Scientist: The target is an archaeal DsrE family protein, possibly just one domain of it. The site is a helical patch with its neighbouring loops, and the binder is an antibody Fv.

Target sequence: MRSVFYLLDSAPYGSEKALGLLNAAAASLGKMEVTVGLYGDGVYLALRGQDSKGLGVPNLAEILYAYGEMRVVAHEPSLAKRGLFCEGLIETVELADEEAFLKAVKESDCLILL

Starting heavy chain (HC) and light chain (LC): VH: QVQLLESGAELARPGASVKLSCKASGYTFTGYSMQWVRQRPGQGLEWIGAIILYMDDTRYSQKFKGKATLTADTSSSTASMQLSSLASEDSAVYYCARSRPGDEYWGQGTSVTVSS VL: DIQMTQSPSSLSASLGGKVTITCKANQDIRRNLAWYQHKPGKGPRLLIYYASKLVSGISSRFSGSGSGRDYSFSISNLEPEDAATYYCLQYRGSSWTFGGGTKLEIK

The predicted pose of the binder on its target:
């Protein structure tokens, strides 16, 4: 089975790019092995939703949970730069340092950016 | 508060169809998925499928493809499951559950009895 | 569909004791594994998700561990209320799968 890496490098607010990318990633499931990479401001997608006040990541985070067969990898230097810590992140998101993140991209047959 | 209210008990003949409903309240219905699970008497739990409203997607266990059909009506915040070609082994309690482990809510269960 | 093998299918244990139940997946499920308690006449009750995360309000006598394909669930300091059937659930795949269940009796 071929593999595809979808790179989200912009904030998920407004959902235009993030929702579009996640729709494309979900549509690839069953046909390809799917990885979603979170880089730069894209790492905000990895924040755990809140039952009360605070940062809300509404339906987009639920997509990550609903499609558990997607591999989701967050760029750890991007998280560190933004002061985001693992306990505030969706538990199924993998953390990758610079080398591991690049390896995940290079291992994929296709790279898609939106 | 999140509530899932399932429809009442069903008694059906073999070969018939039934439609079970799960009315949701207390949250944005289209923002979450809905799972369906059954338990036959004396048997284990079985996952049937899920409807993922925000992605307009439906997923089924291989065993239940052709048996179960999941739909939803967003105007009434109601998820539904149609069970077709009922057989005695379809006698069970059927549950709806919102979302996924770690952030889920369960309906009270609907008993379906298929008798000849 | 990912297959789950849960063992044992039943066991009996004394009050105050400890039991351990295992589930093995036929492929890597990346810790997307939950443990449920199910009693007759009631709906399933989630105890643990993501292999080891305890649900808020659930007793710390329940614990889970594992990664890859192999997962364990334990109940320590058994109480009479722990008599139930326990199930693992994998939620990694496009379809989810319960293990076959373990009926726990307290003697």
């Amino acid at each position: 089975m071929r593999s595809v890496f979808y790179l989200l490098d912009s904030a998920p607010y407004g959902s235009e790019k993030a929702l579009g990318l996640l729709n494309a990633a979900a549509a690839s499931l069953g046909k390809m092995e799917v990885t979603v990479g979170l880089y730069g401001d894209g790492v905000y997608l990895a924040l755990r939703g809140q039952d009360s006040k605070g940062l809300g990541v509404p339906n987009l985070a639920e997509i990550l949970y609903a499609y558990g067969e997607m591999r989701v990898v967050a760029h750890e230097p991007s998280l560190a730069k933004r002061g985001l810590f693992c306990e505030g992140l969706i538990e199924t998101v993998e953390l990758a340092d610079e080398e591991a993140f690049l390896k995940a991209v290079k291992e994929s047959d296709c790279l898609i950016l939106l | 508060q999140v509530q899932l209210l399932e429809s009442g008990a069903e008694l059906a003949r073999p070969g018939a169809s039934v439609k079970l409903s799960c009315k949701a309240s207390g949250y944005t219905f289209t923002g979450y998925s809905m799972q369906w699970v059954r338990q036959r008497p004396g048997q284990g739990l079985e996952w049937i499928g899920a409807i993922i409203l925000y992605m307009d997607d439906t997923r089924y266990s291989q065993k239940f493809k052709g048996k179960a059909t999941l739909t939803a009506d967003t105007s009434s915040s109601t998820a539904s499951m149609q069970l077709s070609s009922l057989a005695s082994e379809d006698s069970a309690v059927y549950y709806c559950a919102r979302s996924r482990p770690g952030d889920e809510y369960w309906g009270q269960g609907t008993s379906v009895t298929v008798s000849s | 569909d990912i297959q789950m093998t849960q063992s044992p299918s039943s066991l009996s244990a004394s009050l105050g004791g400890k039991v351990t139940i295992t589930c093995k997946a036929n492929q890597d499920i990346r810790r997307n594994l939950a443990w449920y308690q199910h009693k007759p006449g009631k709906g399933p009750r989630l105890l643990i998700y993501y292999a080891s995360k305890l649900v808020s309000g659930i007793s710390s006598r329940f614990s889970g561990s594992g990664s890859g394909r192999d997962y364990s669930f334990s109940i320590s300091n058994l109480e009479p209320e722990d008599a139930a059937t326990y199930y693992c659930l994998q939620y990694r795949g496009s379809s989810w799968t319960f293990g076959g269940g373990t009926k726990l009796e307290i003697k």

Colleague: Numbering runs sequentially along each chain, not by an antibody scheme. Every structure and outcome here is a computed prediction, unverified by measurement.

Scientist: What is your verdict on HC Ser33→Ile, in CDR-H1: help, hindrance or neither?

Colleague: A predicted help. Serine has no steady contact, whereas isoleucine packs against target Tyr65 and Ala66, and HC Pro101 also settles against Glu62 and Tyr65. A branched hydrocarbon probably suits that ring and methyl group. This mutant becomes the incumbent, the design to beat.

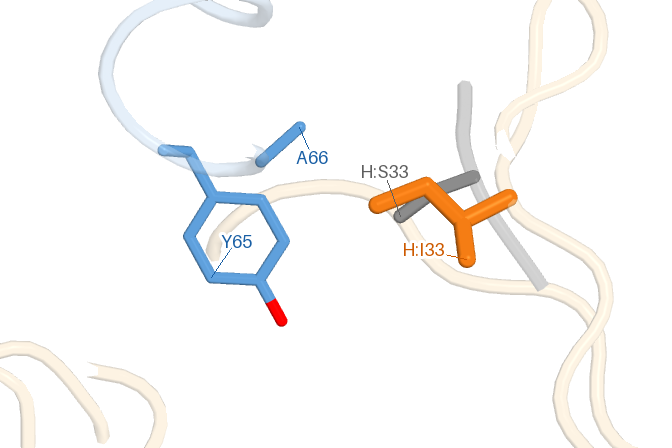
HC Ser33→Ile beside target Tyr65 and Ala66, with the old side chain gray, the new one orange and target residues blue. Throughout, dashed lines are the polar contacts of just the one model drawn; a bond that most other predictions lack is treated as absent in the text.

Scientist: How would HC Ile52→Pro with LC Gly93→Asp fare against it?

Colleague: Likely far worse, with no reliable docking. Ile52 in CDR-H2 rests on target Ala66 and Tyr67, while Gly93 in CDR-L3 grazes Glu69. Proline could distort its loop and aspartate could repel Glu69, but the effects are inseparable.

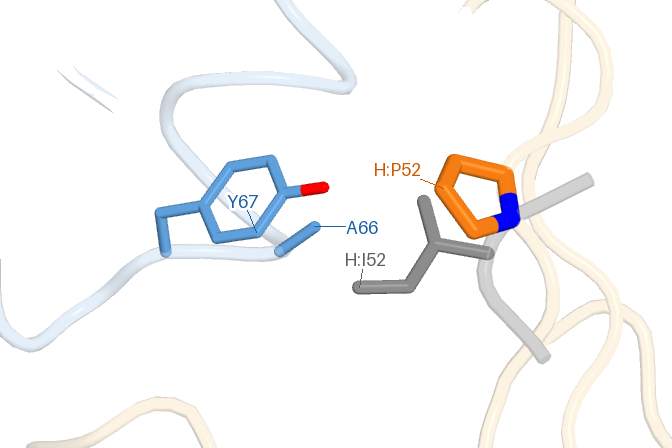
HC Ile52→Pro with target Ala66 and Tyr67.

Scientist: Does LC Asn32→Asp, in CDR-L1, bind more tightly or more loosely?

Colleague: More loosely, by prediction. Either residue only brushes target Gly68 and Thr92, but LC Arg30 loses its hydrogen bonds to the Gly68 and Glu69 backbone and pairs with target Glu94. The added charge may disturb that neighbouring arginine.

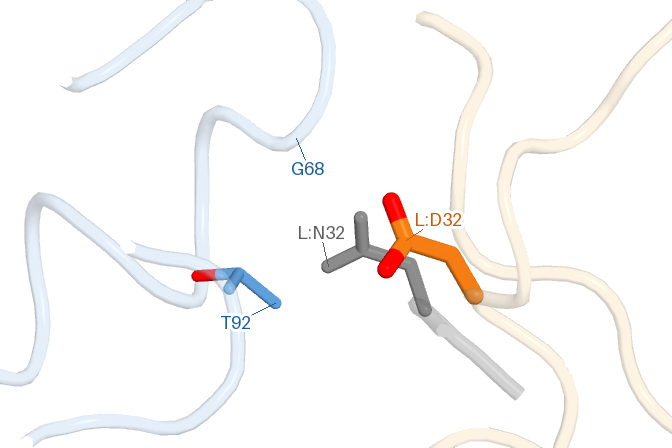
LC Asn32→Asp with target Gly68 and Thr92.

Scientist: Briefly: LC Lys53→Arg with LC Arg92→Lys, and binding?

Colleague: The pair is predicted to improve it, and both edits join Ile33 in the incumbent. At position 53 in CDR-L2, arginine still lies against the like-charged target Arg48, but adds packing and a salt bridge with Glu91. Position 92 in CDR-L3 keeps its backbone-to-backbone hydrogen bond with Glu69. The salt bridge is a plausible explanation, though neither edit is isolated.

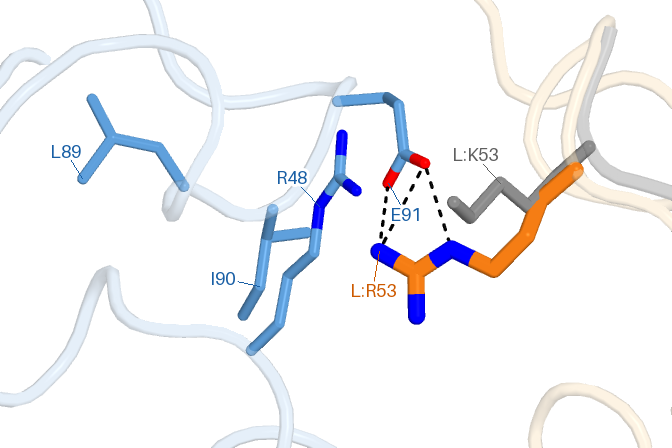
LC Lys53→Arg with target Arg48, Leu89, Ile90 and Glu91.

Scientist: Is HC Asp57→Phe with LC Arg30→Lys a help or a hindrance?

Colleague: A large predicted hindrance, leaving the pose uncertain. In the incumbent, Asp57 in CDR-H2 hydrogen-bonds to target Tyr67, while Arg30 bonds to the backbone of Gly68, Glu69 and Met70 and leans on Arg71. Phenylalanine cannot make aspartate's bond, and lysine lacks arginine's broad array of donors. Either could matter.

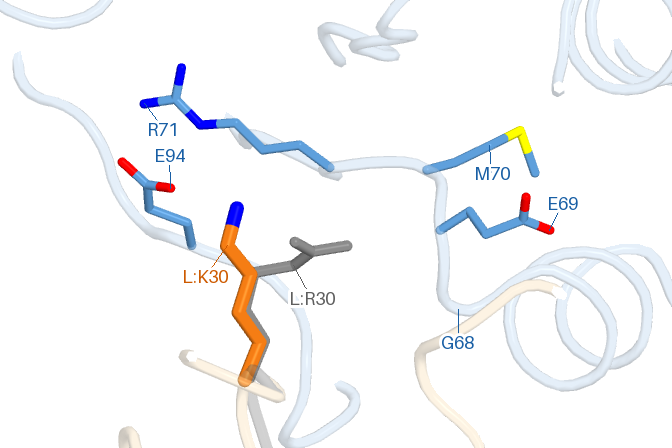
LC Arg30→Lys, laid onto the earlier design's pose, with target Gly68 through Arg71 and Glu94.

Scientist: Were the binder to carry HC Ile33→Glu, how would it fare?

Colleague: Likely far worse than the incumbent. The packing on target Tyr65 and Ala66 disappears, and the new carboxylate sits near Glu62, where repulsion is expected. LC Tyr50 also comes off Tyr65 and Ile90.

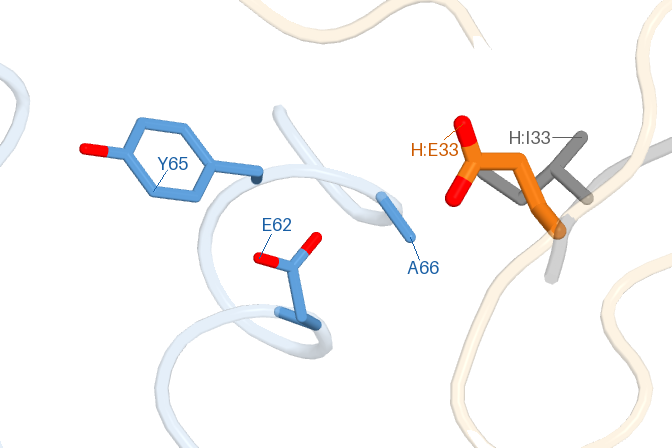
HC Ile33→Glu with target Glu62, Tyr65 and Ala66.

Scientist: Tighter or looser with HC Ile33→Thr?

Colleague: Much looser, in the prediction. Threonine is branched like isoleucine, but smaller and polar, and it merely grazes target Ala66. Since it carries no charge, this result and those for serine and glutamate together suggest a need for nonpolar bulk.

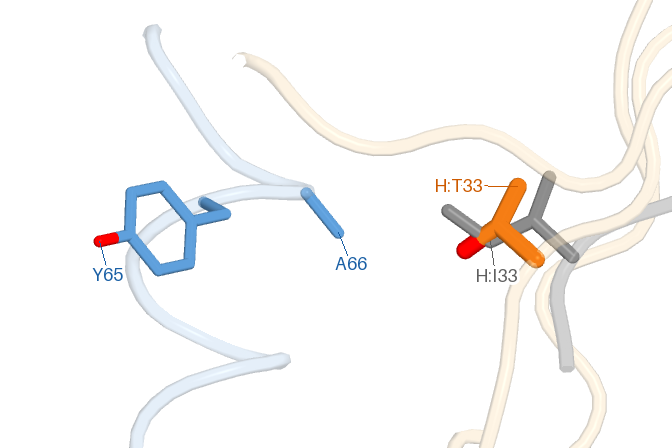
HC Ile33→Thr with target Tyr65 and Ala66.

Scientist: LC Lys92→His and binding?

Colleague: It is expected to impair it. Histidine keeps the backbone bond to target Glu69, packs on Gly68 and Glu69, and adds a bond to the Gly68 backbone. Elsewhere, however, HC Arg59 loses its salt bridge to Glu69, and LC Tyr50 leaves Tyr65 and Ile90. Those losses may outweigh the local gains.

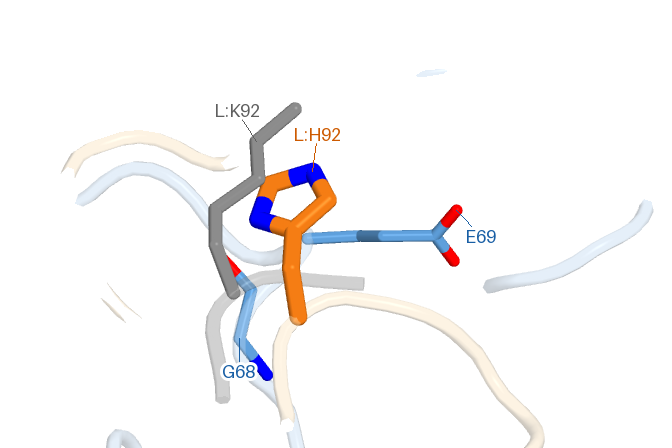
LC Lys92→His with target Gly68 and Glu69.

Scientist: Your verdict on HC Met55→Val with HC Asp57→Asn?

Colleague: A large hindrance, as modelled. Methionine reaches from CDR-H2 to target Asn23, Ile63 and Tyr67, while the shorter valine reaches only Tyr67. Asparagine preserves the hydrogen bond to Tyr67 but removes a charge. Lost reach, lost charge or both could be responsible.

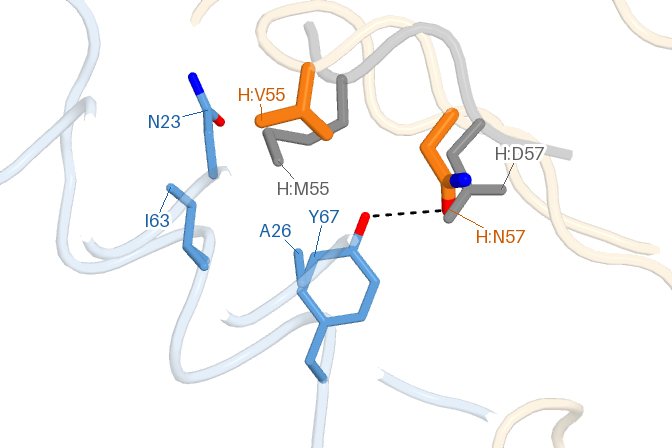
HC Met55→Val and Asp57→Asn with target Asn23, Ala26, Ile63 and Tyr67.

Scientist: How would HC Ile52→Tyr with LC Arg53→Tyr compare with the incumbent?

Colleague: Likely far worse. Tyr52 still lies on target Ala66 and Tyr67, but HC Ile33 loses Tyr65 and HC Tyr54 loses its bond to the Glu62 backbone, perhaps through crowding. LC Tyr53 touches Glu91 but cannot form the salt bridge. The blame cannot be divided.

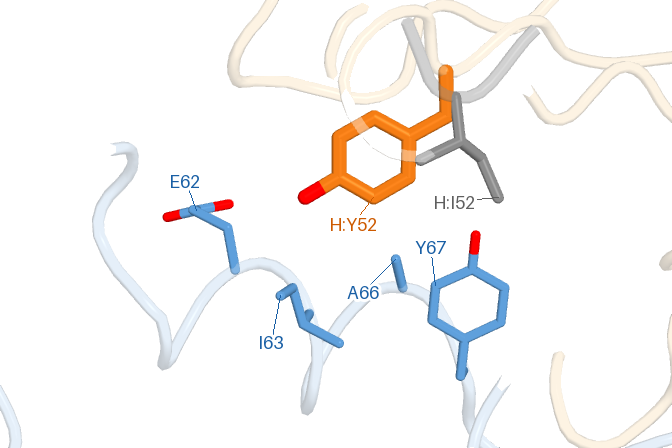
HC Ile52→Tyr with target Glu62, Ile63, Ala66 and Tyr67.

Scientist: Does HC Asp57→Leu with LC Arg30→Leu tighten or loosen binding?

Colleague: It is predicted to loosen it greatly, and no dependable pose emerges. Leucine's side chain cannot hydrogen-bond, so it can replace neither aspartate's link to target Tyr67 nor arginine's grip on the Gly68 to Met70 backbone.

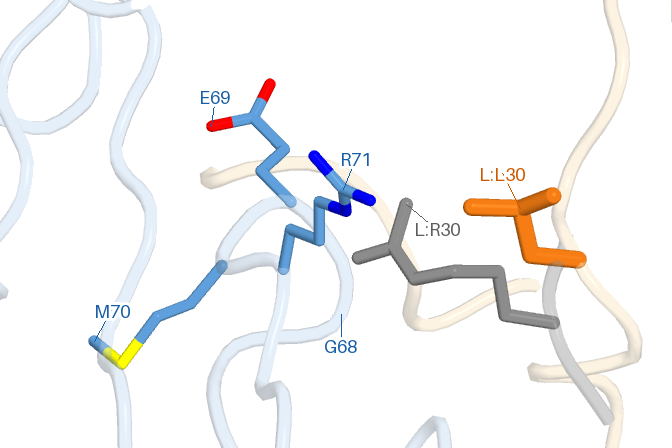
HC Asp57→Leu's companion edit, LC Arg30→Leu, with target Gly68 through Arg71.

Scientist: What does HC Arg59→Lys, in CDR-H2, do to binding?

Colleague: It impairs it, by prediction. Lysine still packs on target Tyr67, but trades the Glu69 salt bridge for a hydrogen bond to the Ala66 backbone, and LC Tyr50 slips off Tyr65 and Ile90. Arginine's reach and shape seem to matter beyond its charge.

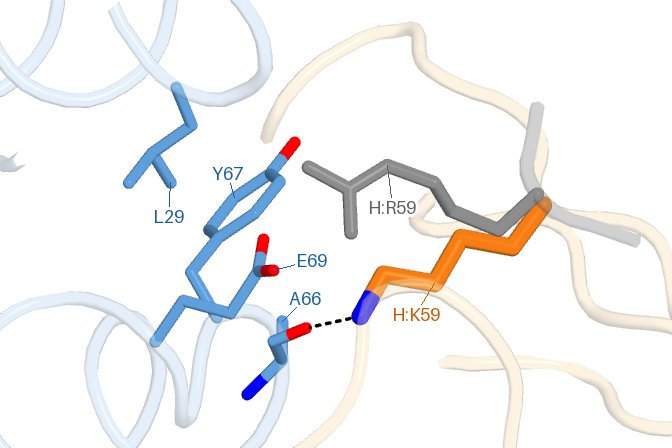
HC Arg59→Lys with target Leu29, Ala66, Tyr67 and Glu69.

Scientist: HC Asp57→Gln: help, hindrance or neither?

Colleague: A large predicted hindrance. Glutamine keeps the hydrogen bond to target Tyr67 and even packs against it, so the local contacts don't explain the drop, though LC Tyr50 again loses Tyr65 and Ile90. Given the other substitutions here, I infer that a short, acidic side chain is preferred.

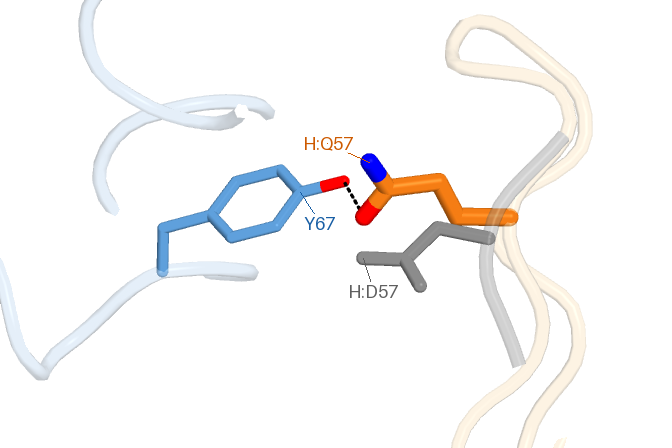
HC Asp57→Gln with target Tyr67.

Scientist: How would the binder fare with LC Arg30→Lys and LC Arg31→Ser?

Colleague: Likely worse than the incumbent. Lys30 abandons the target's Gly68 to Met70 backbone for a salt bridge with Glu94. Ser31 gives up arginine's packing on Glu91 and only skims Thr92. The new ion pair apparently cannot make up for the two CDR-L1 arginines.

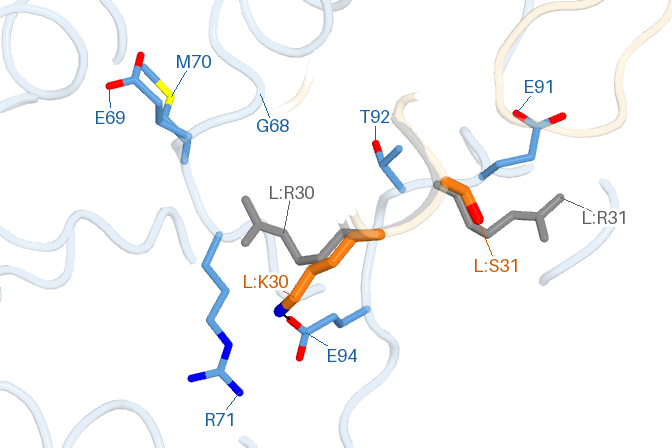
LC Arg30→Lys and Arg31→Ser with target Gly68 through Arg71, Glu91, Thr92 and Glu94.

Scientist: Is binding tighter or looser with HC Tyr32→Gln, in CDR-H1?

Colleague: Much looser, as computed. Tyrosine hardly meets target Lys53, and glutamine hardly meets Glu62, so direct contact explains little. HC Tyr54 loses its bond to the Glu62 backbone and HC Pro101 its packing on Glu62, so the ring may support the surrounding loops.

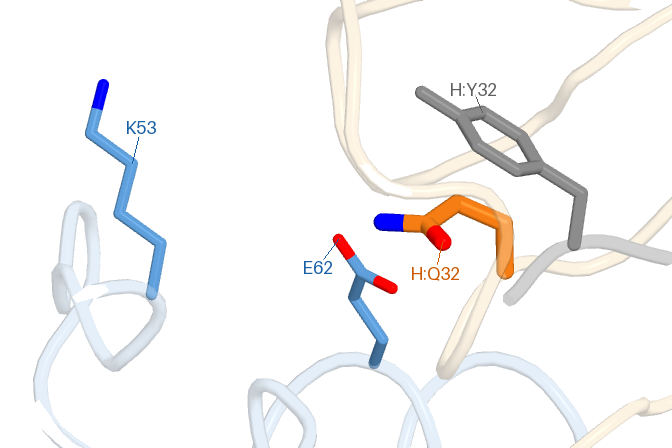
HC Tyr32→Gln with target Lys53 and Glu62.

Scientist: Briefly: HC Ile52→Val with LC Ser94→Thr?

Colleague: The pair is predicted to impair binding. Valine still sits on target Ala66 and Tyr67, and threonine in CDR-L3 turns serine's glancing contact with Glu69 into a hydrogen bond. LC Tyr50 loses Tyr65, but the contacts offer no clear cause.

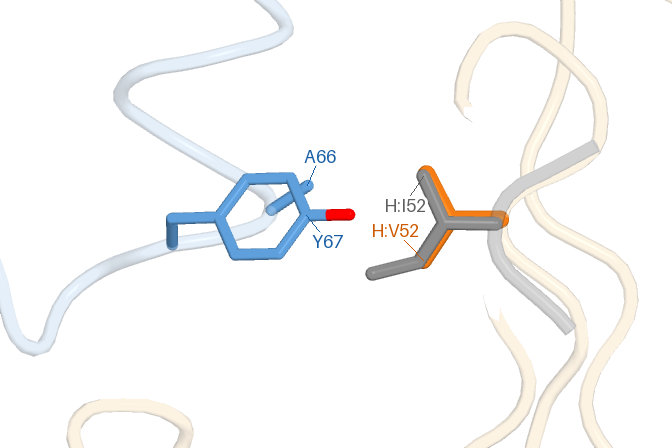
HC Ile52→Val with target Ala66 and Tyr67.

Scientist: Which design comes out best overall?

Colleague: The one carrying HC Ser33→Ile, LC Lys53→Arg and LC Arg92→Lys. It is predicted to bind far better than the starting design, with a confidently modelled interface.

Final sequences: VH: QVQLLESGAELARPGASVKLSCKASGYTFTGYIMQWVRQRPGQGLEWIGAIILYMDDTRYSQKFKGKATLTADTSSSTASMQLSSLASEDSAVYYCARSRPGDEYWGQGTSVTVSS VL: DIQMTQSPSSLSASLGGKVTITCKANQDIRRNLAWYQHKPGKGPRLLIYYASRLVSGISSRFSGSGSGRDYSFSISNLEPEDAATYYCLQYKGSSWTFGGGTKLEIK

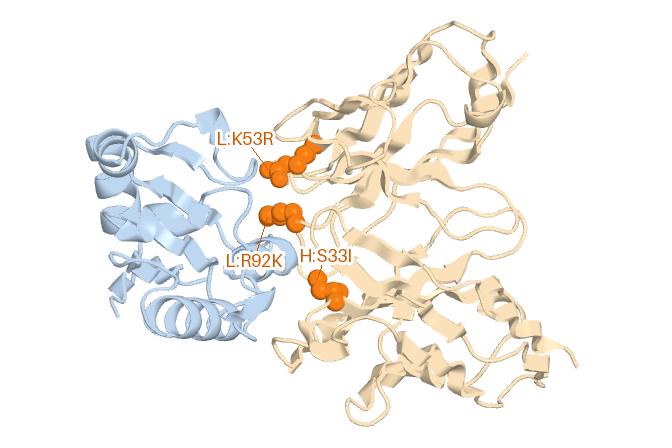
The whole final complex, with the target pale blue, the binder pale orange and side chains that differ from the start as orange spheres.

Scientist: So what does this target want from a binder?

Colleague: The predictions favor nonpolar and aromatic packing around target Tyr65, Ala66 and Tyr67. HC Ile33 is the clearest case. HC Ile52 covers Ala66 and Tyr67, the long HC Met55 reaches Ile63, and HC Pro101 with LC Tyr50, Tyr91 and Trp96 surrounds Tyr65. Many weaker mutants lose the contact between LC Tyr50 and Tyr65.

Around that core, they favor specific polar partners: HC Asp57 for target Tyr67, HC Arg59 for Glu69, HC Arg100 and Tyr54 for Glu62, LC Arg30 for the Gly68 to Met70 backbone, and LC Arg53 for Glu91. The support for Ile52, Met55, Arg30 and Arg53 comes only from paired edits, and several other contacts here are never varied.

They disfavor small or polar residues at HC 33, new acids at HC 33 or LC 32, histidine at LC 92, and replacing HC Tyr32, Asp57 or Arg59, even where the substitute keeps the charge or adds a contact.